# Substitutions in an antibody Fv modelled against a maltose acetyltransferase domain-containing protein

The target is a maltose acetyltransferase domain-containing protein from Eubacteriales.

Target sequence: MNTLDIMKHPAAYVSGYENTPTEEQNRAKQLCWEYNRTAPNEQEKRRSILQTLLGTCSPMTGIEPDFHCDYGFNIHTHGLAVINYNCVILDTSPVNIDVSR

Starting Fv, numbered sequentially along each chain: VH: EVQLQESGPSLVKPSQTLSLTCSVTGDSITYGQESWIRKFPGNKLEYMGYIEYTGYTHYHPSLKSRISITRDTSKNQHYLQLSSVTTEDTATYYCANLKRFYWGEGTLVTVSA VL: DIVLTQSPATLSVTPGDSVSLSCRASQSVYDDVHWYQQKSHESPRLLIKYATTLNSGIPSRFSGSGSGTDFTLSINSVETEDFGMYFCQQDYSGLFTFGGGTKLEIK

Predicted complex (target, then binder):
């Protein structure tokens, strides 16, 4: 069983149809940049950034810096989701991360 | 405890600009996704748009030419402006952060000559 | 542009009846659907998050089920305080969208 269900529903659209993909990519770059410079003891700030960046951010999502992605809003975490150091997600289509699968 | 409170005029004349303020206490809006929602007579909800970190905004297509959402993180406030209003813009307006499930109390705005 | 279609538009019941409210998404939203109750002159009240998780403080007579495109809010033995509007909302993709609502009213 594949724990990442990347292509069950082809992404026809990136969030923010009214904006160009460049603005959405710059959004993700800026949020990731801020996340990656947030100290380990600033957990509320880290959580707030992830909740804004990701399309879905489950309560038990953990991401170790550094993290990078194209858009963020195509990344969906469900349940206990742990993303380890130096991960890059090219979310030009929806990416669903579900540890329990 | 996080609280959101809308403020602004309850009556606006057609063709004017509707301006509302959301004041947030108990949490910082700096890294949040701050949004506006309205409920029309007849109980239909419309997600109007949001603003987030660095000023990135995303608006409902039907409102795109008339809407502006801005923020002032030093006051922990965000703002809605909707220009060229008509009676069809009469609604209860809510500020919210839907990523965190926070809603304001709502404020009824009536557009009438 | 994910459209949420709620049915029925109005549900007339007697206290003690059990009911189910439907929300159908135009494309898969996995489990990223939330259910709200809204009474007159109040803010929406979160009942169910992520399709099935009962929000803290919500009575256990409320439950949610479904995934993908078809979602159900169930109320077991409706109480007089339950009458009002019910909305589903998705936050999976695009602008967040709401269903058209179901009005639960006393028969």
């Amino acid at each position: 069983m594949n724990t990442l269900d990347i292509m069950k529903h082809p992404a026809a659209y990136v969030s923010g149809y009214e904006n160009t993909p460049t603005e959405e990519q710059n959004r993700a770059k800026q949020l990731c940049w801020e996340y990656n410079r947030t100290a380990p003891n600033e957990q509320e700030k880290r959580r707030s950034i992830l909740q804004t960046l990701l399309g879905t951010c489950s309560p038990m999502t953990g991401i170790e810096p550094d993290f990078h992605c194209d858009y963020g809003f195509n990344i969906h975490t469900h349940g206990l989701a742990v993303i380890n150091y130096n991960c890059v997600i090219l979310d030009t289509s929806p990416v669903n991360i579900d540890v329990s699968r | 405890e996080v609280q959101l409170q809308e403020s602004g005029p309850s009556l606006v004349k057609p063709s004017q600009t509707l301006s509302l303020t959301c004041s947030v206490t108990g949490d910082s809006i700096t890294y949040g996704q701050e949004s506006w929602i309205r409920k029309f007579p007849g109980n239909k909800l419309e997600y109007m748009g949001y603003i987030e970190y660095t000023g990135y905004t995303h608006y409902h297509p039907s409102l795109k030419s008339r809407i502006s959402i801005t923020r002032d993180t030093s006051k922990n406030q965000h703002y809605l402006q909707l220009s060229s209003v008509t009676t069809e813009d009469t609604a209860t307006y809510y500020c919210a952060n839907l990523k965190r499930f926070y809603w304001g109390e709502g404020t009824l705005v009536t557009v009438s000559a | 542009d994910i459209v949420l279609t709620q049915s029925p538009a109005t549900l007339s019941v007697t206290p003690g009846d059990s009911v189910s409210l439907s929300c159908r998404a135009s494309q898969s939203v996995y489990d990223d659907v939330h259910w709200y109750q809204q009474k007159s002159h109040e803010s929406p009240r979160l009942l169910i998050k992520y399709a099935t998780t009962l929000n803290s403080g919500i009575p256990s007579r409320f439950s949610g089920s479904g995934s993908g495109t078809d979602f159900t809010l169930s109320i077991n033995s409706v109480e007089t305080e339950d009458f009002g509007m019910y909305f589903c909302q998705q936050d999976y993709s695009g602008l967040f969208t709401f269903g058209g609502g179901t009005k639960l009213e006393i028969k």

All structures and binding effects described here are computed rather than measured.

## Heavy G32M and T54V, light Y92K

The starting Fv is the first template. Its heavy Gly32 grazes target Ser48 and Thr52, heavy Thr54 hydrogen-bonds to target Gln30, and light Tyr92 packs against and hydrogen-bonds to target His76 and Asn96. The candidate's affinity is estimated to be far lower than the template's. No reliable pose emerges, so contacts cannot explain the loss.

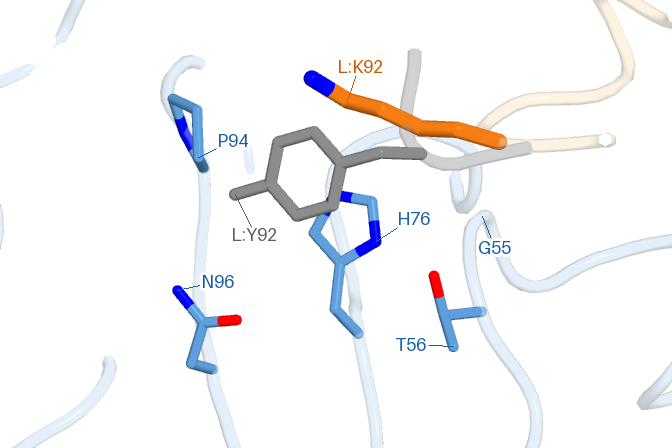
Light Y92K, with the old side chain in gray, the new one in orange and target residues, including His76 and Asn96, in blue. The close-ups each come from a single predicted structure, whose polar contacts are dashed; the discussion ignores those that don't recur across predictions.

## Heavy T54L and R100N, light D32Q

Heavy Thr54, heavy Arg100 and light Asp32 hydrogen-bond to target Gln30, Gln51 and Thr56, respectively. The predicted result is a setback. Heavy Asn100 keeps its bond, but heavy Leu54 and light Gln32 only rest against their partners. The pose shifts, and heavy Tyr56 leaves target Glu24. Lost polar pairing may account for the decline.

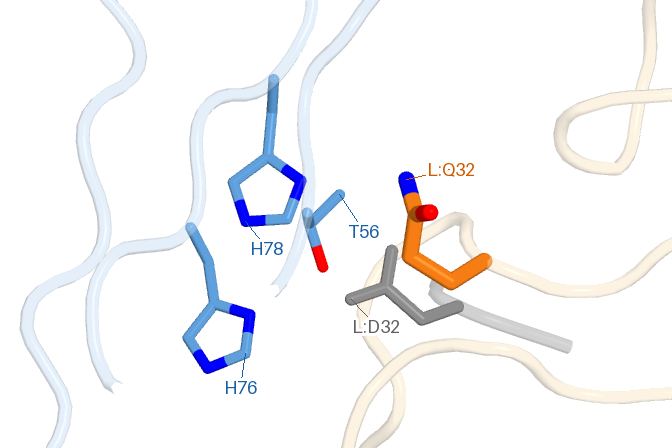
Light D32Q with target Thr56, His76 and His78.

## Heavy R100L, light Y30F and G94P

Heavy Arg100 hydrogen-bonds to target Gln51 and light Tyr30 to target Asn96, while light Gly94 has no stable partner. After these substitutions, the Fv is expected to bind more loosely. Heavy Leu100 and light Phe30 preserve packing but lack the polar groups for those bonds, a loss that light Pro94, now against target Lys8, apparently does not offset.

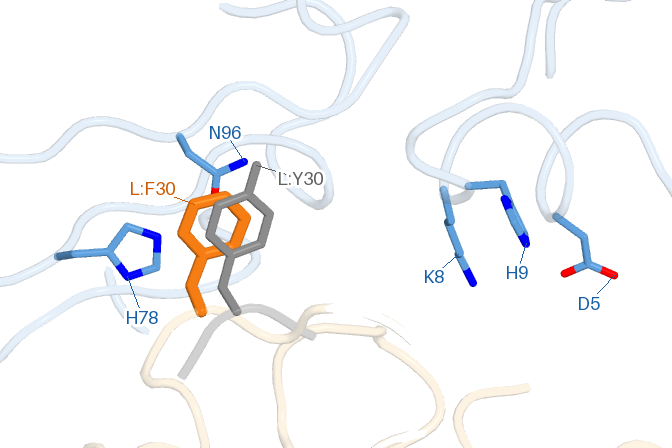
Light Y30F with target Lys8, His78 and Asn96.

## Heavy Y31F and Y56F, light Y92L

Heavy Tyr31 hydrogen-bonds to target Glu34 and Thr52, heavy Tyr56 to target Glu24, and light Tyr92 to target His76 and Asn96. The prediction is that replacing them weakens binding. In a shifted pose, heavy Phe31 meets target Lys45 and Ser48, heavy Phe56 adds target Asn19, and light Leu92 retains only target His76. All of those hydrogen bonds disappear, though they need not matter equally.

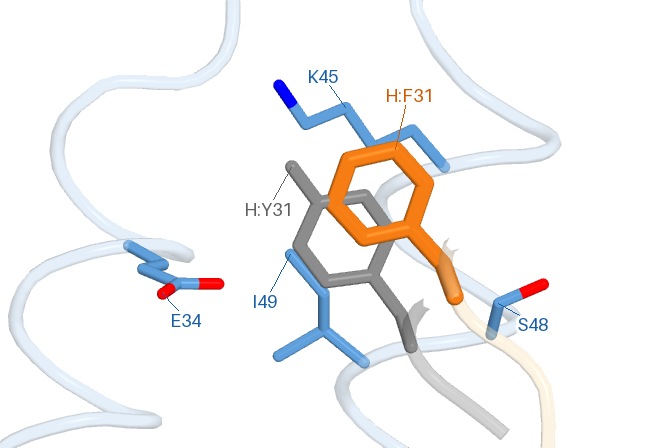
Heavy Y31F with target Glu34, Lys45, Ser48 and Ile49.

## Heavy K99N, light S28Q and D31Y

Heavy Lys99 hydrogen-bonds to the target backbone at Gln51 and Leu54, light Asp31 bonds to target His78, and light Ser28 makes no lasting contact. Relative to the template, the modelled interaction is weaker. The pose moves, heavy Asn99 merely packs against target Gln51, light Tyr31 lies against target Arg101, and light Gln28 stays free. Asparagine may be too short to reach the carbonyls that lysine engages.

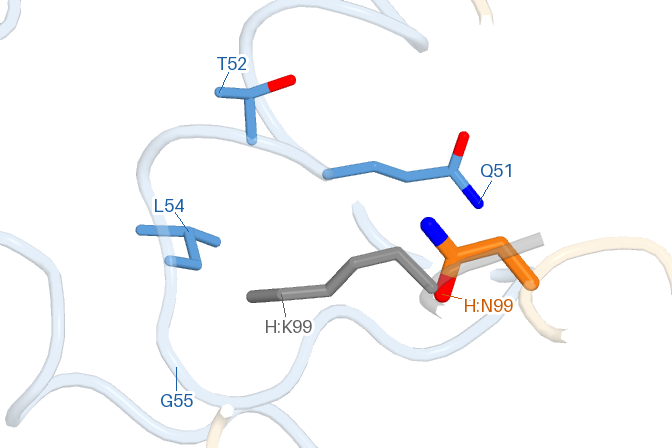
Heavy K99N with target Gln51, Thr52, Leu54 and Gly55.

## Heavy Y31E and R100Q, light Y30F

Heavy Tyr31 hydrogen-bonds to target Glu34 and lies against target Lys45 and Ile49. Heavy Arg100 bonds to target Gln51, and light Tyr30 to target Asn96. In our computational screen, this candidate is predicted to strengthen binding, and it becomes the template.

As the pose adjusts, heavy Glu31 lines target Lys45, Ser48 and Ile49, heavy Gln100 hydrogen-bonds to target Ser48 and Gln51, and light Phe30 keeps only its packing. An acid near the target lysine and an amide spanning polar helix residues could both help, but neither is tested alone.

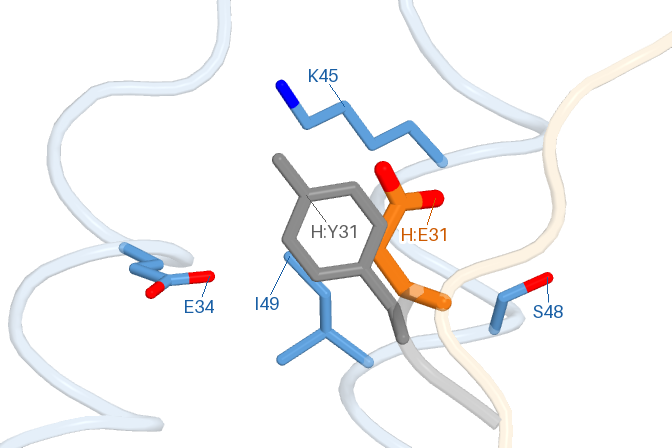
Heavy Y31E with target Glu34, Lys45, Ser48 and Ile49.

## Heavy Q33R, light D91S and G94K

The original contacts are marginal: heavy Gln33 with target Arg27 and Thr52, light Asp91 with target Gly55 and Thr56, and light Gly94 with target Tyr13 and Tyr17. Affinity is estimated to be higher than the template's, and all three substitutions carry forward.

In the altered pose, light Lys94 forms a salt bridge with target Glu24 and lies against target Phe73, plausibly using both its charge and its long aliphatic stem. Heavy His58 gains a hydrogen bond to target Asn19. Light Ser91 remains marginal and heavy Arg33 approaches the like-charged target Arg27, so their contributions are unclear.

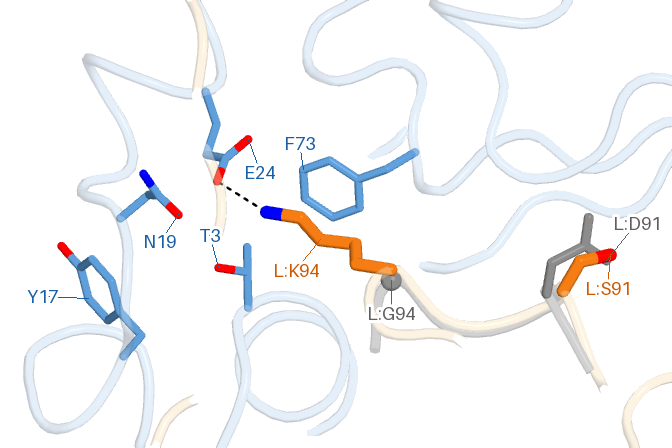
Light G94K and D91S with target Tyr17, Asn19, Glu24 and Phe73.

## Light F30Y, D32Q and K94T

Light Phe30 rests on target His78 and Asn96, light Asp32 hydrogen-bonds to target Thr56, and light Lys94 pairs with target Glu24. The computed outcome is a large setback. The pose shifts, and although light Tyr30 restores the bond to target Asn96, light Gln32 loses its hydrogen bond and light Thr94 touches only target Phe73. The losses probably outweigh the recovered bond.

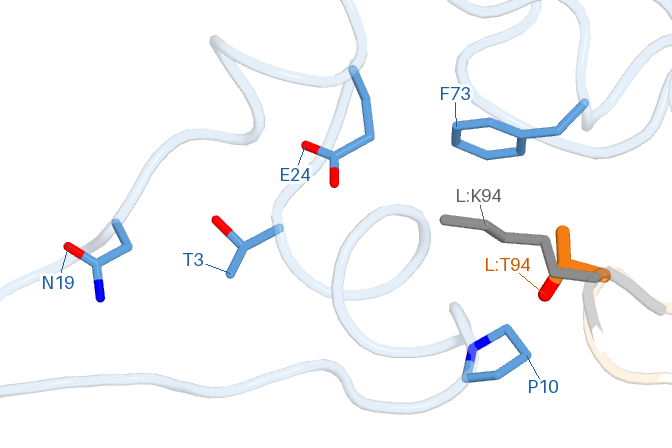
Light K94T with target Asn19, Glu24 and Phe73.

## Heavy H58R and Q100Y, light S93L

Heavy His58 hydrogen-bonds to target Asn19 and heavy Gln100 to target Ser48 and Gln51, while light Ser93 is unengaged. With these substitutions, the Fv is expected to bind much more loosely. Heavy Arg58 gains a salt bridge to target Glu24, but heavy Tyr100 and light Leu93 find no stable partner. Losing the glutamine's hold on the helix may be part of the cost.

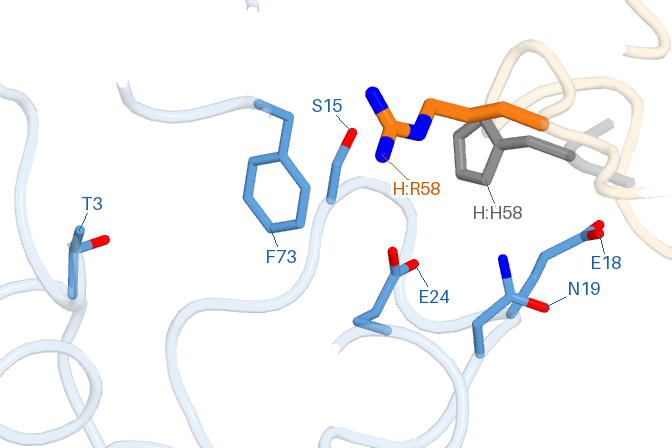
Heavy H58R with target Glu18, Asn19, Glu24 and Phe73.

## Heavy I29H, H58Y and Q100H

Heavy Ile29 has no persistent contact, whereas heavy His58 bonds to target Asn19 and heavy Gln100 to target Ser48 and Gln51. Modelling suggests that this combination weakens binding. Heavy His29 picks up a hydrogen bond to target Ser48, but heavy Tyr58 only skims target Glu18 and Asn19. Heavy His100 contacts target Gln51 without bonding, again suggesting that a hydrogen bond from this position matters.

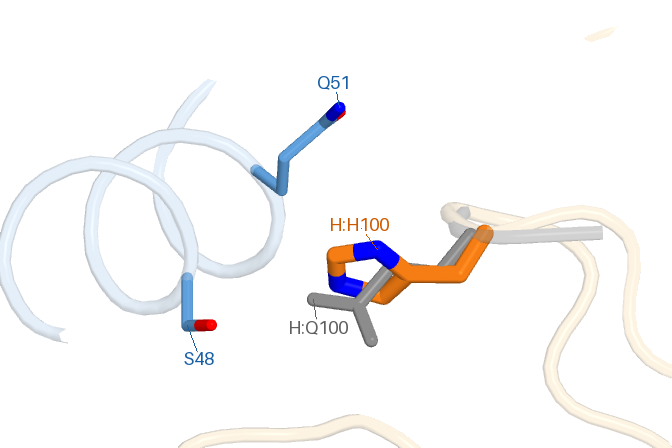
Heavy Q100H with target Ser48 and Gln51.

## Heavy E31Y and H58Y, light K94R

Heavy Glu31 lies against target Lys45 and Ile49, heavy His58 bonds to target Asn19, and light Lys94 pairs with target Glu24. Compared with the template, the predicted interaction is about as strong, and the template is retained. Heavy Tyr31 hydrogen-bonds to target Glu34 and Lys45, heavy Tyr58 disengages, and light Arg94 keeps target Phe73 without the salt bridge. Gains and losses may cancel.

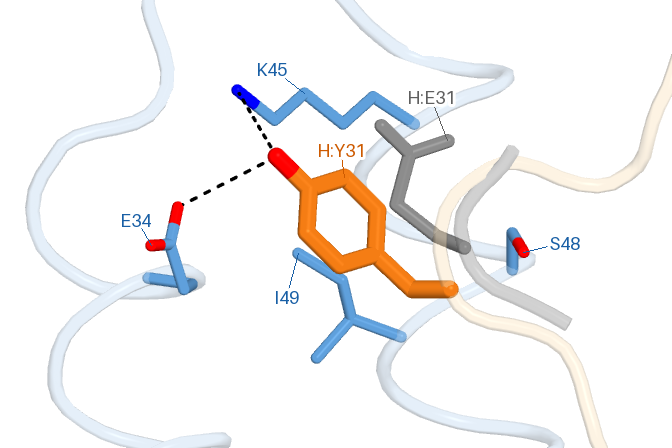
Heavy E31Y with target Glu34, Lys45, Ser48 and Ile49.

## Heavy Y56F and H58N

Heavy Tyr56 packs against target Asn19, Glu24 and Arg27 and hydrogen-bonds to that glutamate, while heavy His58 bonds to target Asn19. Our screen predicts stronger binding, making this candidate the template. Heavy Phe56 extends its packing to target Phe73, and heavy Asn58 scarcely reaches target Asn19. Both hydrogen bonds are lost, so aromatic packing may be worth more here, although the substitutions are not separated.

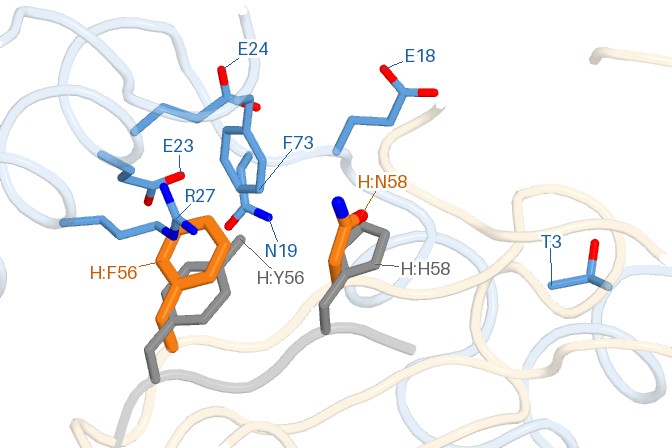
Heavy Y56F and H58N with target Asn19, Glu24, Arg27 and Phe73.

## Heavy T54V, light Y92N

Heavy Thr54 touches target Gln30, and light Tyr92 packs against target His76 and hydrogen-bonds to target Asn96. Estimated affinity falls far below the template's. Heavy Val54 adds contact with target Leu31, but light Asn92 only brushes target Thr56 and His76, and heavy Tyr53 loses its bond to target Glu34. As in earlier candidates, removing the light-chain tyrosine is a plausible cause.

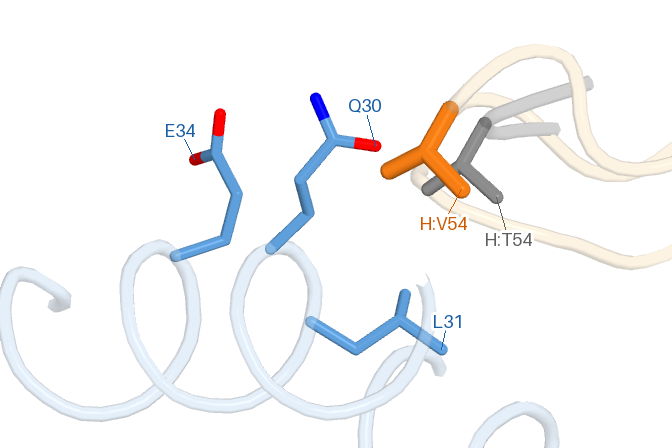
Heavy T54V with target Gln30, Leu31 and Glu34.

## Heavy Y53F, light T52S

Heavy Tyr53 lies on target Leu31, Glu34 and Thr52 and hydrogen-bonds to that glutamate, while light Thr52 has no regular partner. The predicted change is essentially neutral, and the template stands. Heavy Phe53 gives up the bond but adds target Ile49, and light Ser52 remains free. The ring therefore seems to matter more than its hydroxyl.

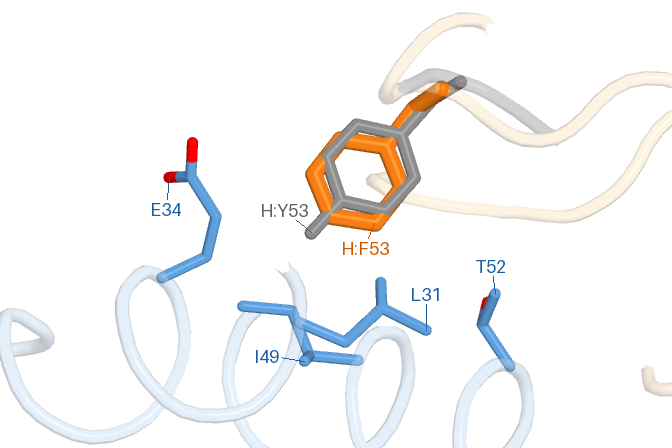
Heavy Y53F with target Leu31, Glu34, Ile49 and Thr52.

## Heavy E31M and N58S

Heavy Glu31 lines target Lys45, Ser48 and Ile49, its backbone bonding to target Thr52, and heavy Asn58 grazes target Asn19. After substitution, the Fv is predicted to bind more loosely. Heavy Met31 keeps the packing but loses the backbone bond, and heavy Gln100 loses its bond to target Ser48. These losses may outweigh the new hydrogen bond from heavy Ser58 to target Asn19.

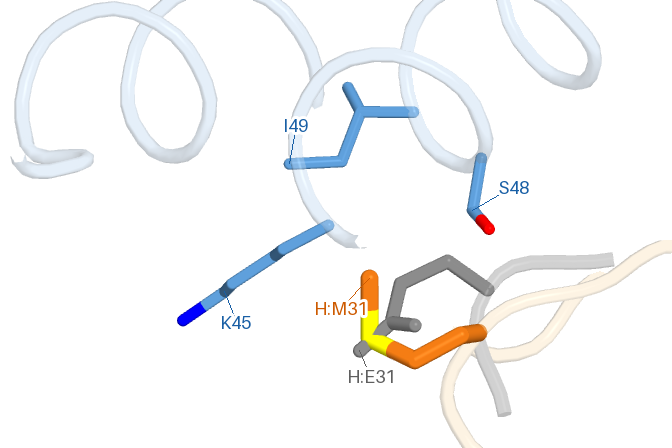
Heavy E31M with target Lys45, Ser48 and Ile49.

## Heavy F56Q and K99H, light K94L

Heavy Phe56 contacts target Asn19, Glu24, Arg27 and Phe73. Heavy Lys99 bonds to the target backbone at Gln51, Leu54 and Gly55, and light Lys94 pairs with target Glu24. The calculations suggest greatly weakened binding. In a displaced pose, heavy Gln56 bonds to target Glu24 but leaves target Phe73, heavy His99 holds only target Gln51, and light Leu94 meets target Tyr17 and Phe73 without a salt bridge. Several anchors probably weaken together.

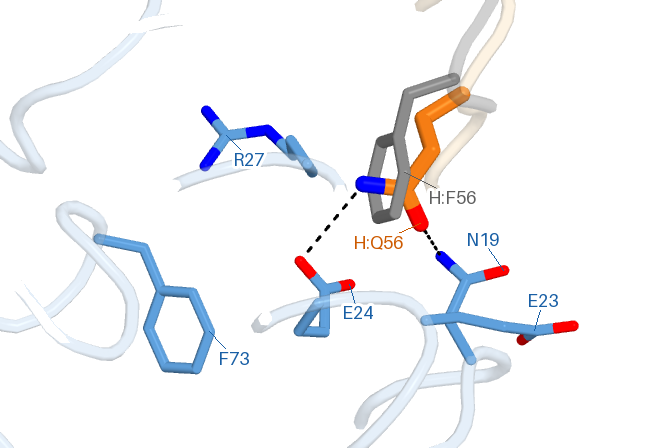
Heavy F56Q with target Asn19, Glu24, Arg27 and Phe73.

## Heavy G32F, light S91D

Heavy Gly32 just reaches target Thr52, and light Ser91 skims target Gly55 and Thr56. Relative to the template, the computed interaction is much weaker. Heavy Phe32 finds no stable contact and light Asp91 remains marginal. Elsewhere, heavy Glu31 leaves target Ile49, and light Tyr50 loses its bond to the backbone of target Cys57. These modest changes do not fully explain so large a drop, though replacing glycine might strain the loop.

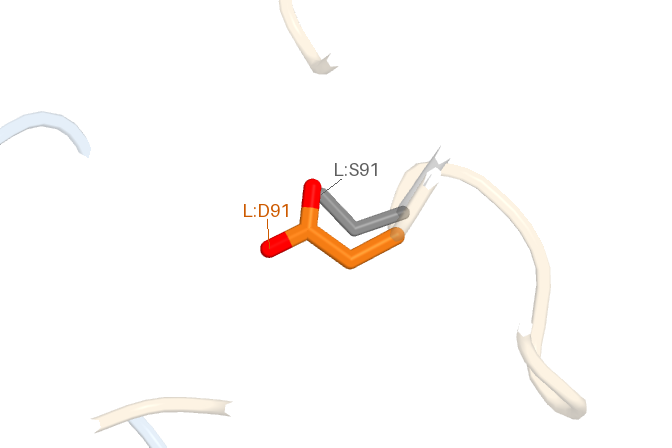
Light S91D, with no target residue near enough to be drawn.

## Combined substitutions: heavy Y31E, Q33R, Y56F, H58N and R100Q, light Y30F, D91S and G94K

The best design overall is the template established by heavy Y56F and H58N. It is predicted to bind far more strongly than the starting Fv, with a confidently modelled interface.

Final Fv: VH: EVQLQESGPSLVKPSQTLSLTCSVTGDSITEGRESWIRKFPGNKLEYMGYIEYTGFTNYHPSLKSRISITRDTSKNQHYLQLSSVTTEDTATYYCANLKQFYWGEGTLVTVSA VL: DIVLTQSPATLSVTPGDSVSLSCRASQSVFDDVHWYQQKSHESPRLLIKYATTLNSGIPSRFSGSGSGTDFTLSINSVETEDFGMYFCQQSYSKLFTFGGGTKLEIK

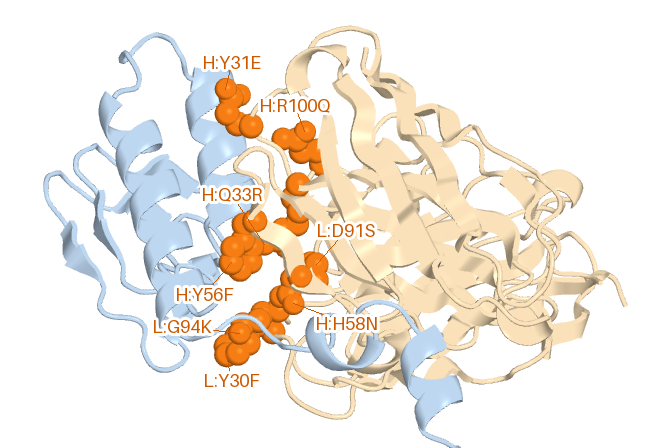
The final complex, with the target in pale blue, the Fv in pale orange and side chains that differ from the start as orange spheres.

Because every candidate combines substitutions, preferences at individual positions are inferred. Along the target helices, the predictions favor glutamate or tyrosine at heavy 31 beside target Lys45, an aromatic ring at heavy 53 over target Leu31, and glutamine at heavy 100 bonding to target Ser48 and Gln51. Heavy 99 suits a lysine long enough to reach the target backbone at Leu54 and Gly55. Heavy Glu52, never varied, forms a salt bridge with target Arg27.

Around target Glu24 and Phe73, the predictions favor phenylalanine at heavy 56 and a long, positively charged side chain at light 94. They also favor light Asp32 for target Thr56, light Tyr92 for target His76 and Asn96, and light Asp31 with a ring at light 30 for target His78.

The predictions argue against bulk at heavy 32, aliphatic replacements for heavy Thr54, removal of light Tyr92, and side chains that forfeit the hydrogen bonds at heavy 99, heavy 100 or light 32.